An asparagine in a loop near the target's amino terminus stood out in this site, forming hydrogen bonds with both backbone and side-chain atoms of a nanobody's CDR3 loop. Beside it lay a largely hydrophobic helical surface, covered by residues from all three CDRs and the framework. The target was a bacterial HPt domain-containing protein.

Target sequence: MTETILNQSMIKDIQDVMGDEAIEVISELIHSFLRDAPKQIVKMKDGVVENDREVVLLAAHTLKGSSANIGAEFLSSTSFELEMTAESDDIPLILSKINNIENAFNTTKAELQRVASNF

Starting nanobody: DVQLQESGGGSVQAGGSLTLSCTASGLDISMYWNGWYRQAPGKERELIATILDDGRTAYKDSVQGRFIITRDNTGDNTKSTVTLQMNRLKPEDTAVYYCNTSRLLGSSETWGQGTRVTVSS

A model of the two together, with the target as the first chain:
Amino acid sequence: MTETILNQSMIKDIQDVMGDEAIEVISELIHSFLRDAPKQIVKMKDGVVENDREVVLLAAHTLKGSSANIGAEFLSSTSFELEMTAESDDIPLILSKINNIENAFNTTKAELQRVASNF
Amino acid sequence: DVQLQESGGGSVQAGGSLTLSCTASGLDISMYWNGWYRQAPGKERELIATILDDGRTAYKDSVQGRFIITRDNTGDNTKSTVTLQMNRLKPEDTAVYYCNTSRLLGSSETWGQGTRVTVSS
Repeated sequence: MTETILNQSMIKDIQDVMGDEAIEVISELIHSFLRDAPKQIVKMKDGVVENDREVVLLAAHTLKGSSANIGAEFLSSTSFELEMTAESDDIPLILSKINNIENAFNTTKAELQRVASNF
Repeated sequence: DVQLQESGGGSVQAGGSLTLSCTASGLDISMYWNGWYRQAPGKERELIATILDDGRTAYKDSVQGRFIITRDNTGDNTKSTVTLQMNRLKPEDTAVYYCNTSRLLGSSETWGQGTRVTVSS
């Protein structure tokens, strides 16, 4: 099941026009996402520990948005599933969905790190 | 769900100006990279102007100083506009012009239908 694919065609076109500035912009976007997304996953886990489902919901909502913004559609979709059910699911199911989110993030992270290593 | 529509193409004499518009619906384009491409007869489609999610712009050398890309970044996700002001047009600017919006990941690029620009000498 393919989750995330880098848009290499657009990146090449942007680099051909912008040169090194494109690399800088792309690197900053990647680093910002890789810094902030894990914080949302930590918030989800902390929300479960503290029995605070609204914290889980909000963290899932935030990760859904930031993932959609960079085009990480599977990560966004798995975050949305948790967002929609955080208030109603049993704790084991919430933990299972957080695990799915974490796996989807690791796939997204690997692809983004691969791109960054080529700069 | 996301739709792009180009407008503003037409015929103009060399030295003239045209303004192309690209309207996006169902999308907050301020979070995306937007570009204008063109395809001249017998040529491959080429990116000529881009505006990034942070508002920075860049241009192909052949249009630098003549073309200006702008974007409405009000954050309203119902309608958004990307504009290409084309000045001092030359016959070699004759092409079909396409707008595009895309993101760093995925294959979910969105293209418009194109608008034809003809510049006569």

All structures and binding effects described here came from computation rather than measurement. Residues are numbered sequentially along each chain, not by an antibody scheme, and each variant was built on the incumbent, the best design up to that point.

## Lysine at 52

The binder was modified through Leu52→Lys, and its predicted affinity fell sharply. This CDR2 leucine had rested on the target's Met18 and Val25, and the variant had no reliable pose. A charged amine was probably costly beside those nonpolar side chains.

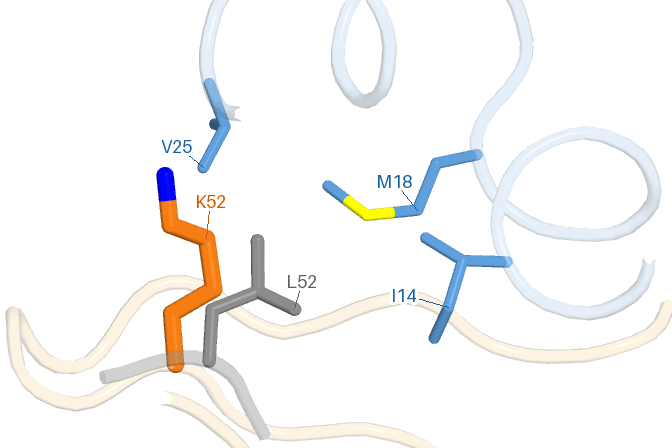
Leu52→Lys laid onto the incumbent's pose, with the old side chain gray, the new one orange, and target Ile14, Met18 and Val25 blue. Here and below, any dashes link polar atoms that lie close in one sampled model; the text goes by what most predictions agree on, which may be fewer bonds.

## Histidine at 103

According to the structural model, Arg103→His decreased predicted binding. In CDR3, the arginine had formed a salt bridge with target Glu73, hydrogen-bonded to Asn7 and the Ala68 backbone, and lain along Asn69 to Gly71. Histidine, shorter and mostly neutral, presumably could not reproduce this, though its placement was uncertain.

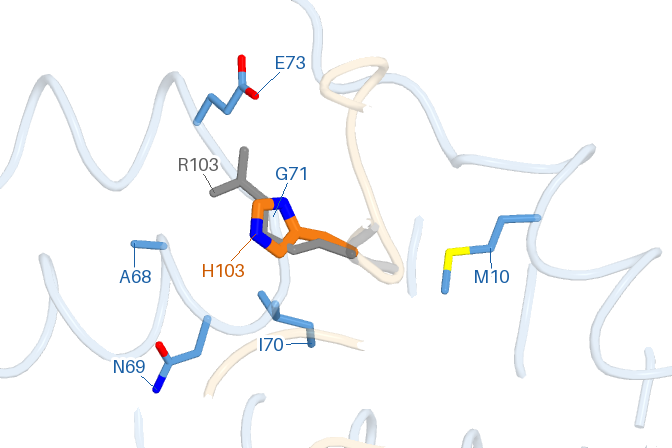
Arg103→His beside target Ala68 to Gly71 and Glu73.

## Lysine at 59, threonine at 105

Compared with the incumbent, the binder carrying Tyr59→Lys + Leu105→Thr showed a large loss of predicted affinity. Tyr59 in CDR2 had only grazed target Val17, whereas Leu105 in CDR3 had nestled among Thr4, Leu6, Gly71, Ala72 and Leu112, its backbone bonded to that of Ile70. The leucine was the likelier loss, but the swaps were not separated and no dependable pose emerged.

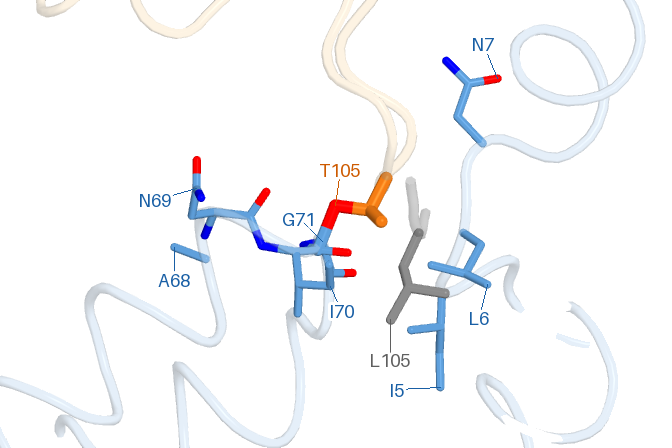
Leu105→Thr near target Leu6, Ile70 and Gly71.

## Histidine at 105

When Leu105→His was put into the binder, computed affinity fell steeply. The complex could not be modelled with confidence, but a flat, polar ring seemed a poor match for the hydrophobic niche between target Leu6 and Leu112.

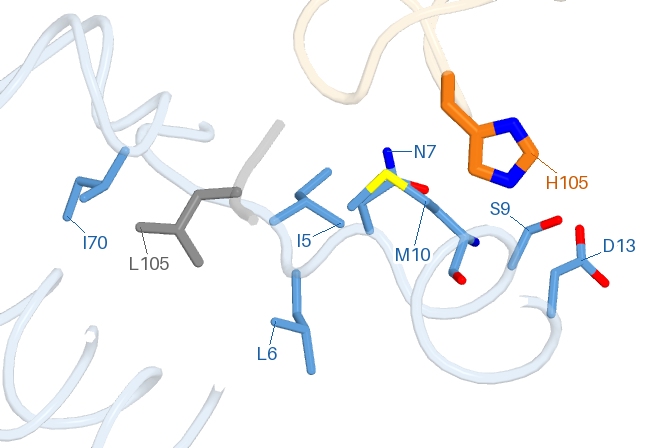
Leu105→His laid onto the incumbent's pose, with target Leu6, Asn7 and Ile70.

## Serine at 104, tyrosine at 105

In simulations of the complex, the Leu104→Ser + Leu105→Tyr variant was predicted to bind far less favorably than the incumbent. The binder's Leu104 had sat against target Leu6, Ile11, Leu29 and Ile30, with backbone bonds to Asn7 and Ile70. The new arrangement was unresolved; lost packing at serine, crowding at tyrosine, or both could have been responsible.

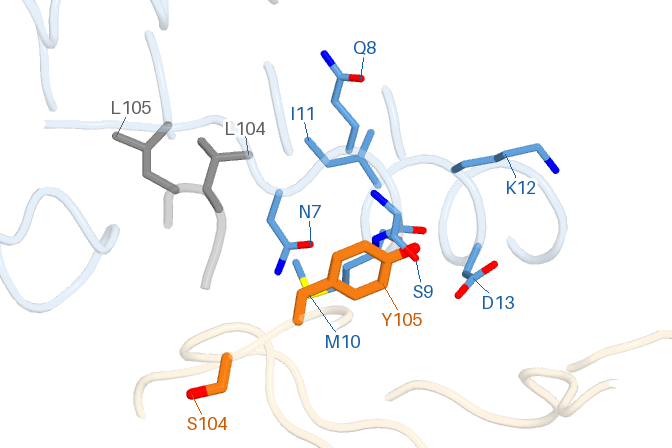
Leu104→Ser + Leu105→Tyr laid onto the incumbent's pose, with target Asn7 to Asp13.

## Tyrosine at 103, methionine at 105

With the binder altered by Arg103→Tyr + Leu105→Met, its predicted affinity fell. The pair removed the charge facing target Glu73 and made the side chain facing Leu112 more flexible. No trustworthy pose resulted, and neither swap could be blamed alone.

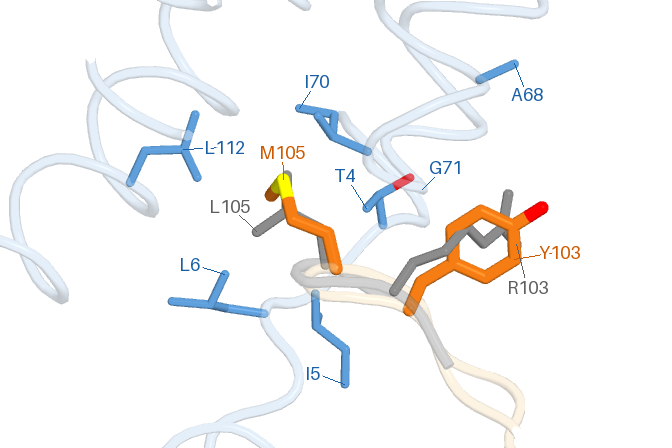
Arg103→Tyr + Leu105→Met among target Leu6, Ala68, Ile70 and Leu112.

## Alanine at 105

The model indicated that Leu105→Ala greatly decreased expected binding. Although the pose was uncertain, alanine could in principle keep the backbone bond to target Ile70, so the result pointed to leucine's side-chain packing as the missing contribution.

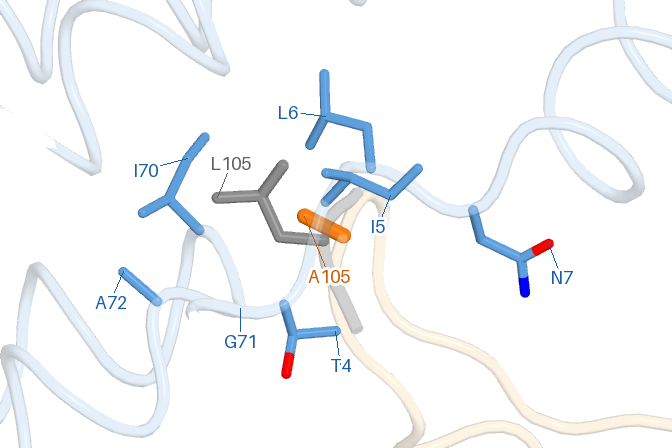
Leu105→Ala with target Thr4, Leu6, Gly71 and Ala72.

## Tyrosine at 104

Relative to the incumbent, Leu104→Tyr brought a large loss of computed affinity. No convincing pose was found. The aliphatic pocket around target Ile11 and Leu29 probably could not accommodate a rigid ring tipped with a hydroxyl.

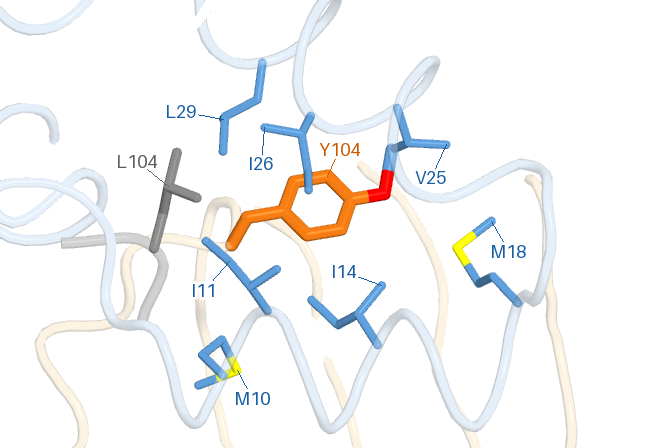
Leu104→Tyr with target Met10, Ile11, Ile26 and Leu29.

## Isoleucine at 105

Once Leu105→Ile was introduced, predicted affinity fell. Isoleucine kept its contacts with target Leu6, Ile70, Gly71 and Leu112 but gave up Thr4 and Ala72. The binder's Ser102 gained a hydrogen bond to Asn7, while its Leu104 lost Leu29 and the backbone bond to Ile70. Branching closer to the backbone apparently disturbed the neighboring residue too.

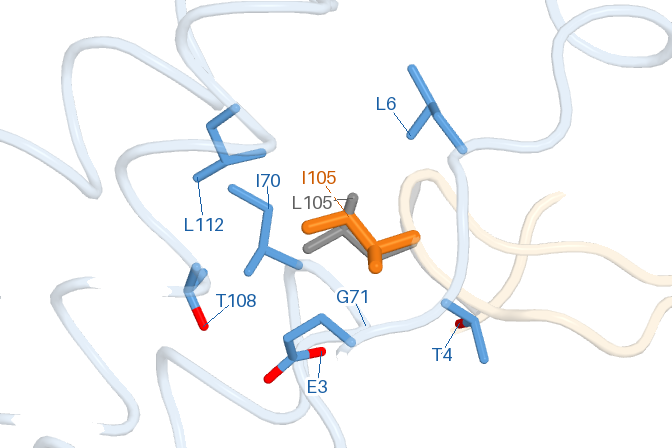
Leu105→Ile among target Leu6, Gly71 and Leu112.

## Valine at 104

In the simulated complex, the Leu104→Val variant was predicted to bind less favorably than the incumbent. Its geometry remained doubtful, but valine, one carbon shorter, may have reached less deeply toward target Leu29 and Ile30.

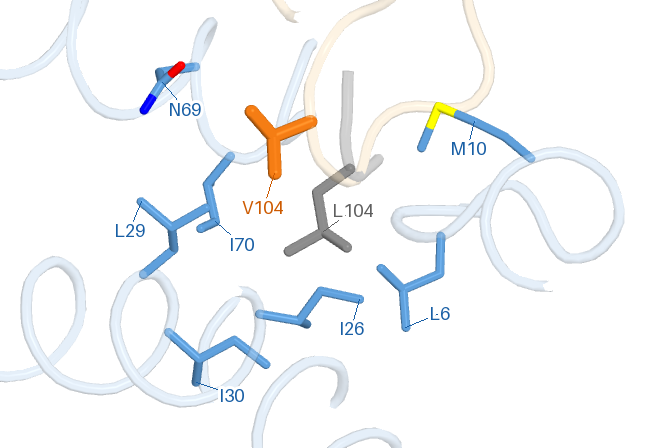
Leu104→Val with target Leu6, Leu29 and Ile30.

## Tyrosine at 50, valine at 105

The binder was changed through Thr50→Tyr + Leu105→Val, and its modelled affinity dropped sharply. Thr50 in CDR2 had touched target Ile14. Extra bulk there could have compounded reduced packing at binder position 105, but no reliable structure distinguished the two effects.

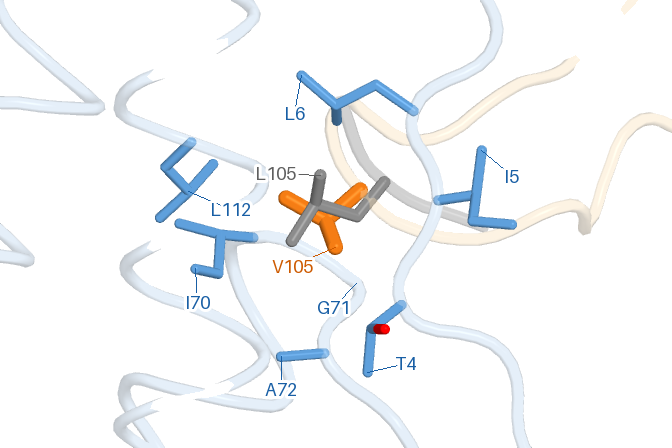
Leu105→Val with target Leu6, Ala72 and Leu112.

## Phenylalanine at 58, methionine at 109

According to the model, Ala58→Phe + Glu109→Met left predicted binding about the same. Phenylalanine extended a CDR2 contact with target Met18 to Glu21, Ala22 and Val25, while methionine in CDR3 forfeited glutamate's hydrogen bond to Asn7. The pose shifted, parting the binder's Leu52 from Met18 and costing its Leu104 contacts with Leu6 and Asn7. Gains and losses may have cancelled, and the pair was not kept.

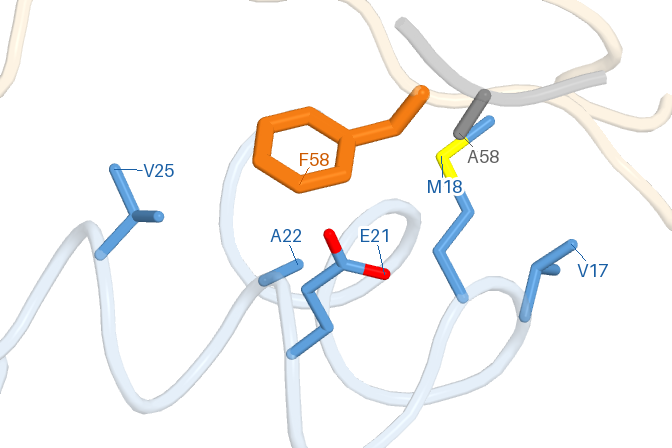
Ala58→Phe beside target Met18, Glu21, Ala22 and Val25.

## Leucine at 31

Against the incumbent, the binder carrying Met31→Leu showed essentially no change in predicted affinity. This CDR1 leucine settled on target Asn69, which methionine had merely brushed, and the binder's Arg103 added packing against Glu73. These contacts seemed to count for little, and the starting design remained the incumbent.

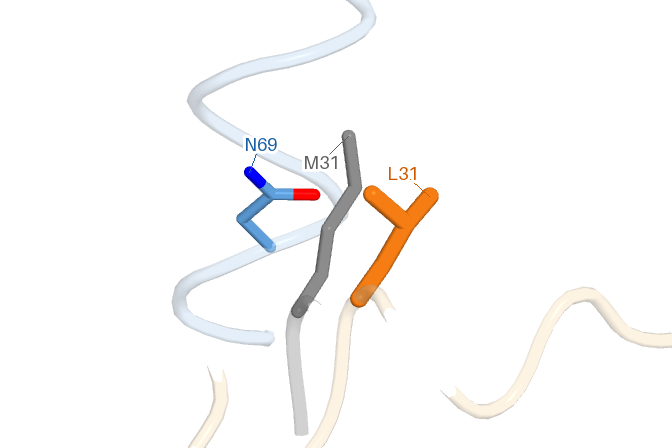
Met31→Leu beside target Asn69.

## Valine at 58, tryptophan at 103

When Ala58→Val + Arg103→Trp went into the binder, computed affinity fell heavily. Valine added bulk by target Met18, and a large neutral ring replaced the partner of Glu73. Either might have interfered, and the pose was too uncertain to tell.

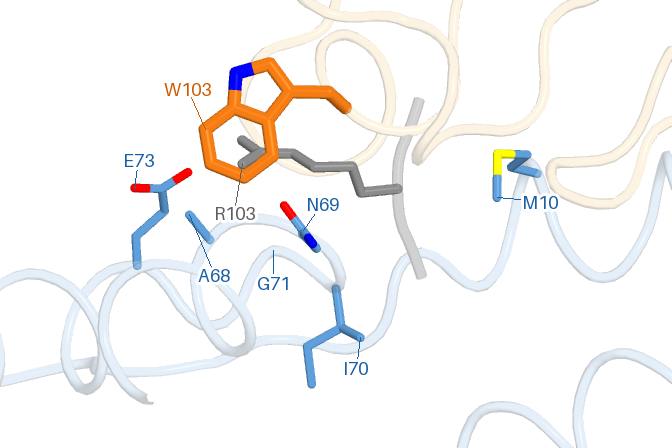
Arg103→Trp laid onto the incumbent's pose, with target Ala68 to Gly71 and Glu73.

## Leucine at 102, glutamine at 106

In simulations, the Ser102→Leu + Gly106→Gln variant was predicted to bind far more favorably, and it became the incumbent. Within CDR3, serine had touched only target Met10, while leucine also reached Ile14. Glutamine retained glycine's backbone bond to Ile5 and leaned on Asn7. The binder's Leu104 exchanged Leu29 for Ile26, and its framework Tyr37 let go of Asp13. Fuller hydrophobic burial was a plausible cause, although neither swap was tried alone.

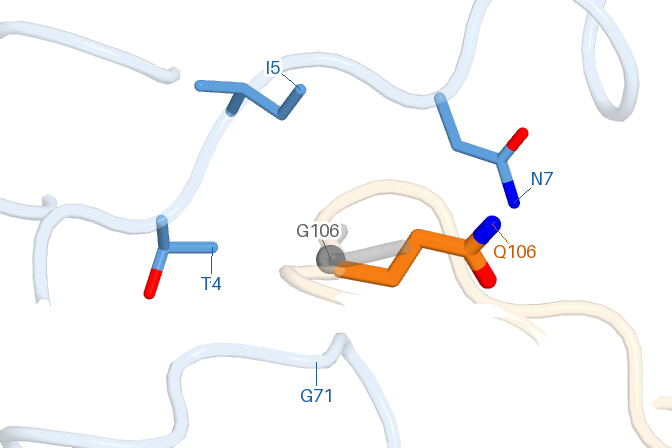
Gly106→Gln with target Thr4, Ile5, Asn7 and Gly71.

## Isoleucine at 103

The new incumbent was modified through Arg103→Ile, and its predicted affinity rose. By now arginine showed no salt bridge, only packing on target Gly71 and a backbone bond to Asn7; isoleucine kept just the latter. The binder's Leu104 traded its bond to Ile70 for packing, its Glu109 bonded to Ser9, and its Leu105 lost Ala72. These mixed changes did not clearly explain the gain. The swap was kept.

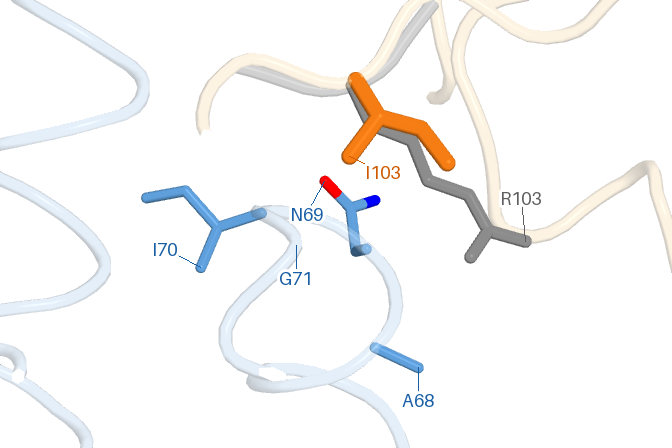
Arg103→Ile beside target Ala68 to Gly71.

## Tryptophan at 31

By the model's account, Met31→Trp increased expected binding, and it too was carried forward. In the incumbent, methionine had lain on target Gly65 with a backbone bond to Asn69. Tryptophan lacked that bond but covered both Gly65 and His61. Glycine leaves a helix surface open, which probably suited the broad indole ring.

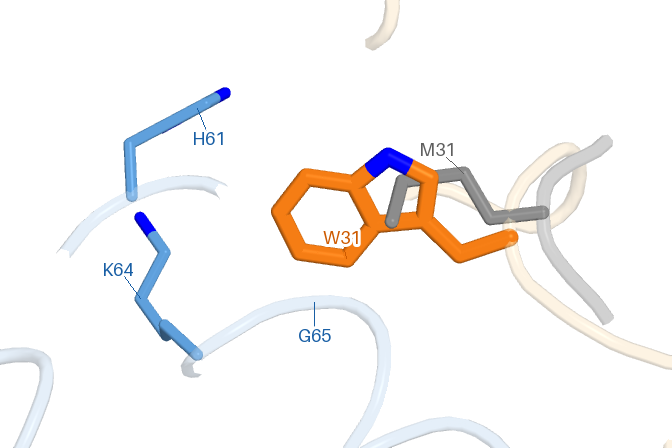
Met31→Trp with target His61, Lys64 and Gly65.

## Tryptophan at 52, glutamine at 102

Compared with the incumbent, the binder carrying Leu52→Trp + Leu102→Gln suffered a large loss of predicted affinity. Tryptophan spread from target Met18 to Ile14, Val25 and Leu29, but glutamine lost Ile14 and only skimmed Met10, Ala68 and Asn69. In CDR1, Trp31 lost His61, Trp33 lost Val25, and Tyr32 exchanged Ala68 for Leu29, Phe33 and Ser66. Either glutamine's polarity or crowding by tryptophan could have outweighed the added contacts.

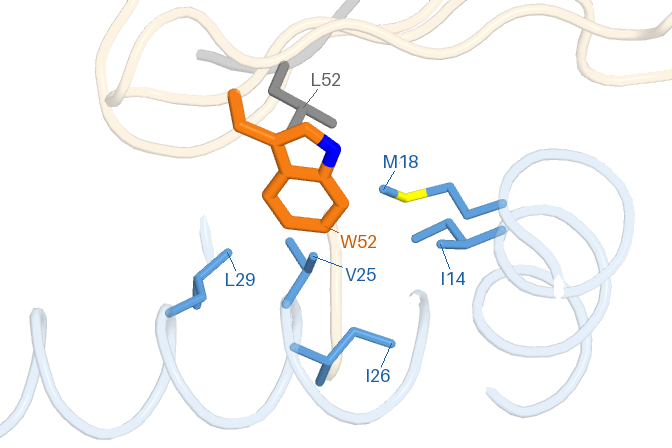
Leu52→Trp among target Ile14, Met18, Val25 and Leu29.

## The resulting interface

The best design overall carried Met31→Trp + Ser102→Leu + Arg103→Ile + Gly106→Gln. It was predicted to bind far better than the starting nanobody, with a confidently modelled interface.

Final sequence: DVQLQESGGGSVQAGGSLTLSCTASGLDISWYWNGWYRQAPGKERELIATILDDGRTAYKDSVQGRFIITRDNTGDNTKSTVTLQMNRLKPEDTAVYYCNTLILLQSSETWGQGTRVTVSS

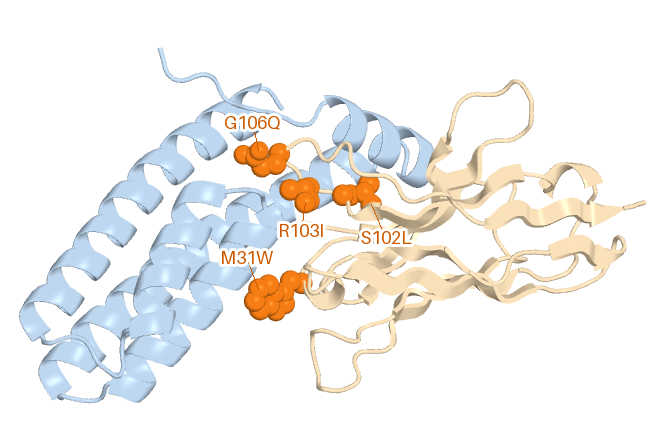
The whole final complex, with the target pale blue, the binder pale orange, and the side chains changed from the start as orange spheres.

The predictions favored a CDR3 that combined aliphatic packing with backbone hydrogen bonds to target Asn7 and Ile70. Leucine was preferred at binder position 104, against Leu6, Met10, Ile11, Ile26 and Ile30, and at 105, against Gly71 and Leu112. Leu102, covering Met10 and Ile14, was favored together with Gln106, which ended beside Glu73. With that pair present, isoleucine surpassed arginine at 103.

Around this core, the models favored a broad aromatic at binder position 31, over target His61 and Gly65. The binder's Trp33, never varied, spanned the hydrophobic surface from Met10 to Leu29, while its Leu52 and Ala58 flanked Met18. Untested polar links joined binder Tyr37, Asp53 and Arg56 to target Asp13, Asn69 and Glu28, respectively.

The predictions argued against lysine at 52 and against every replacement tried for Leu104 or Leu105, whether smaller, aromatic, polar or merely branched differently.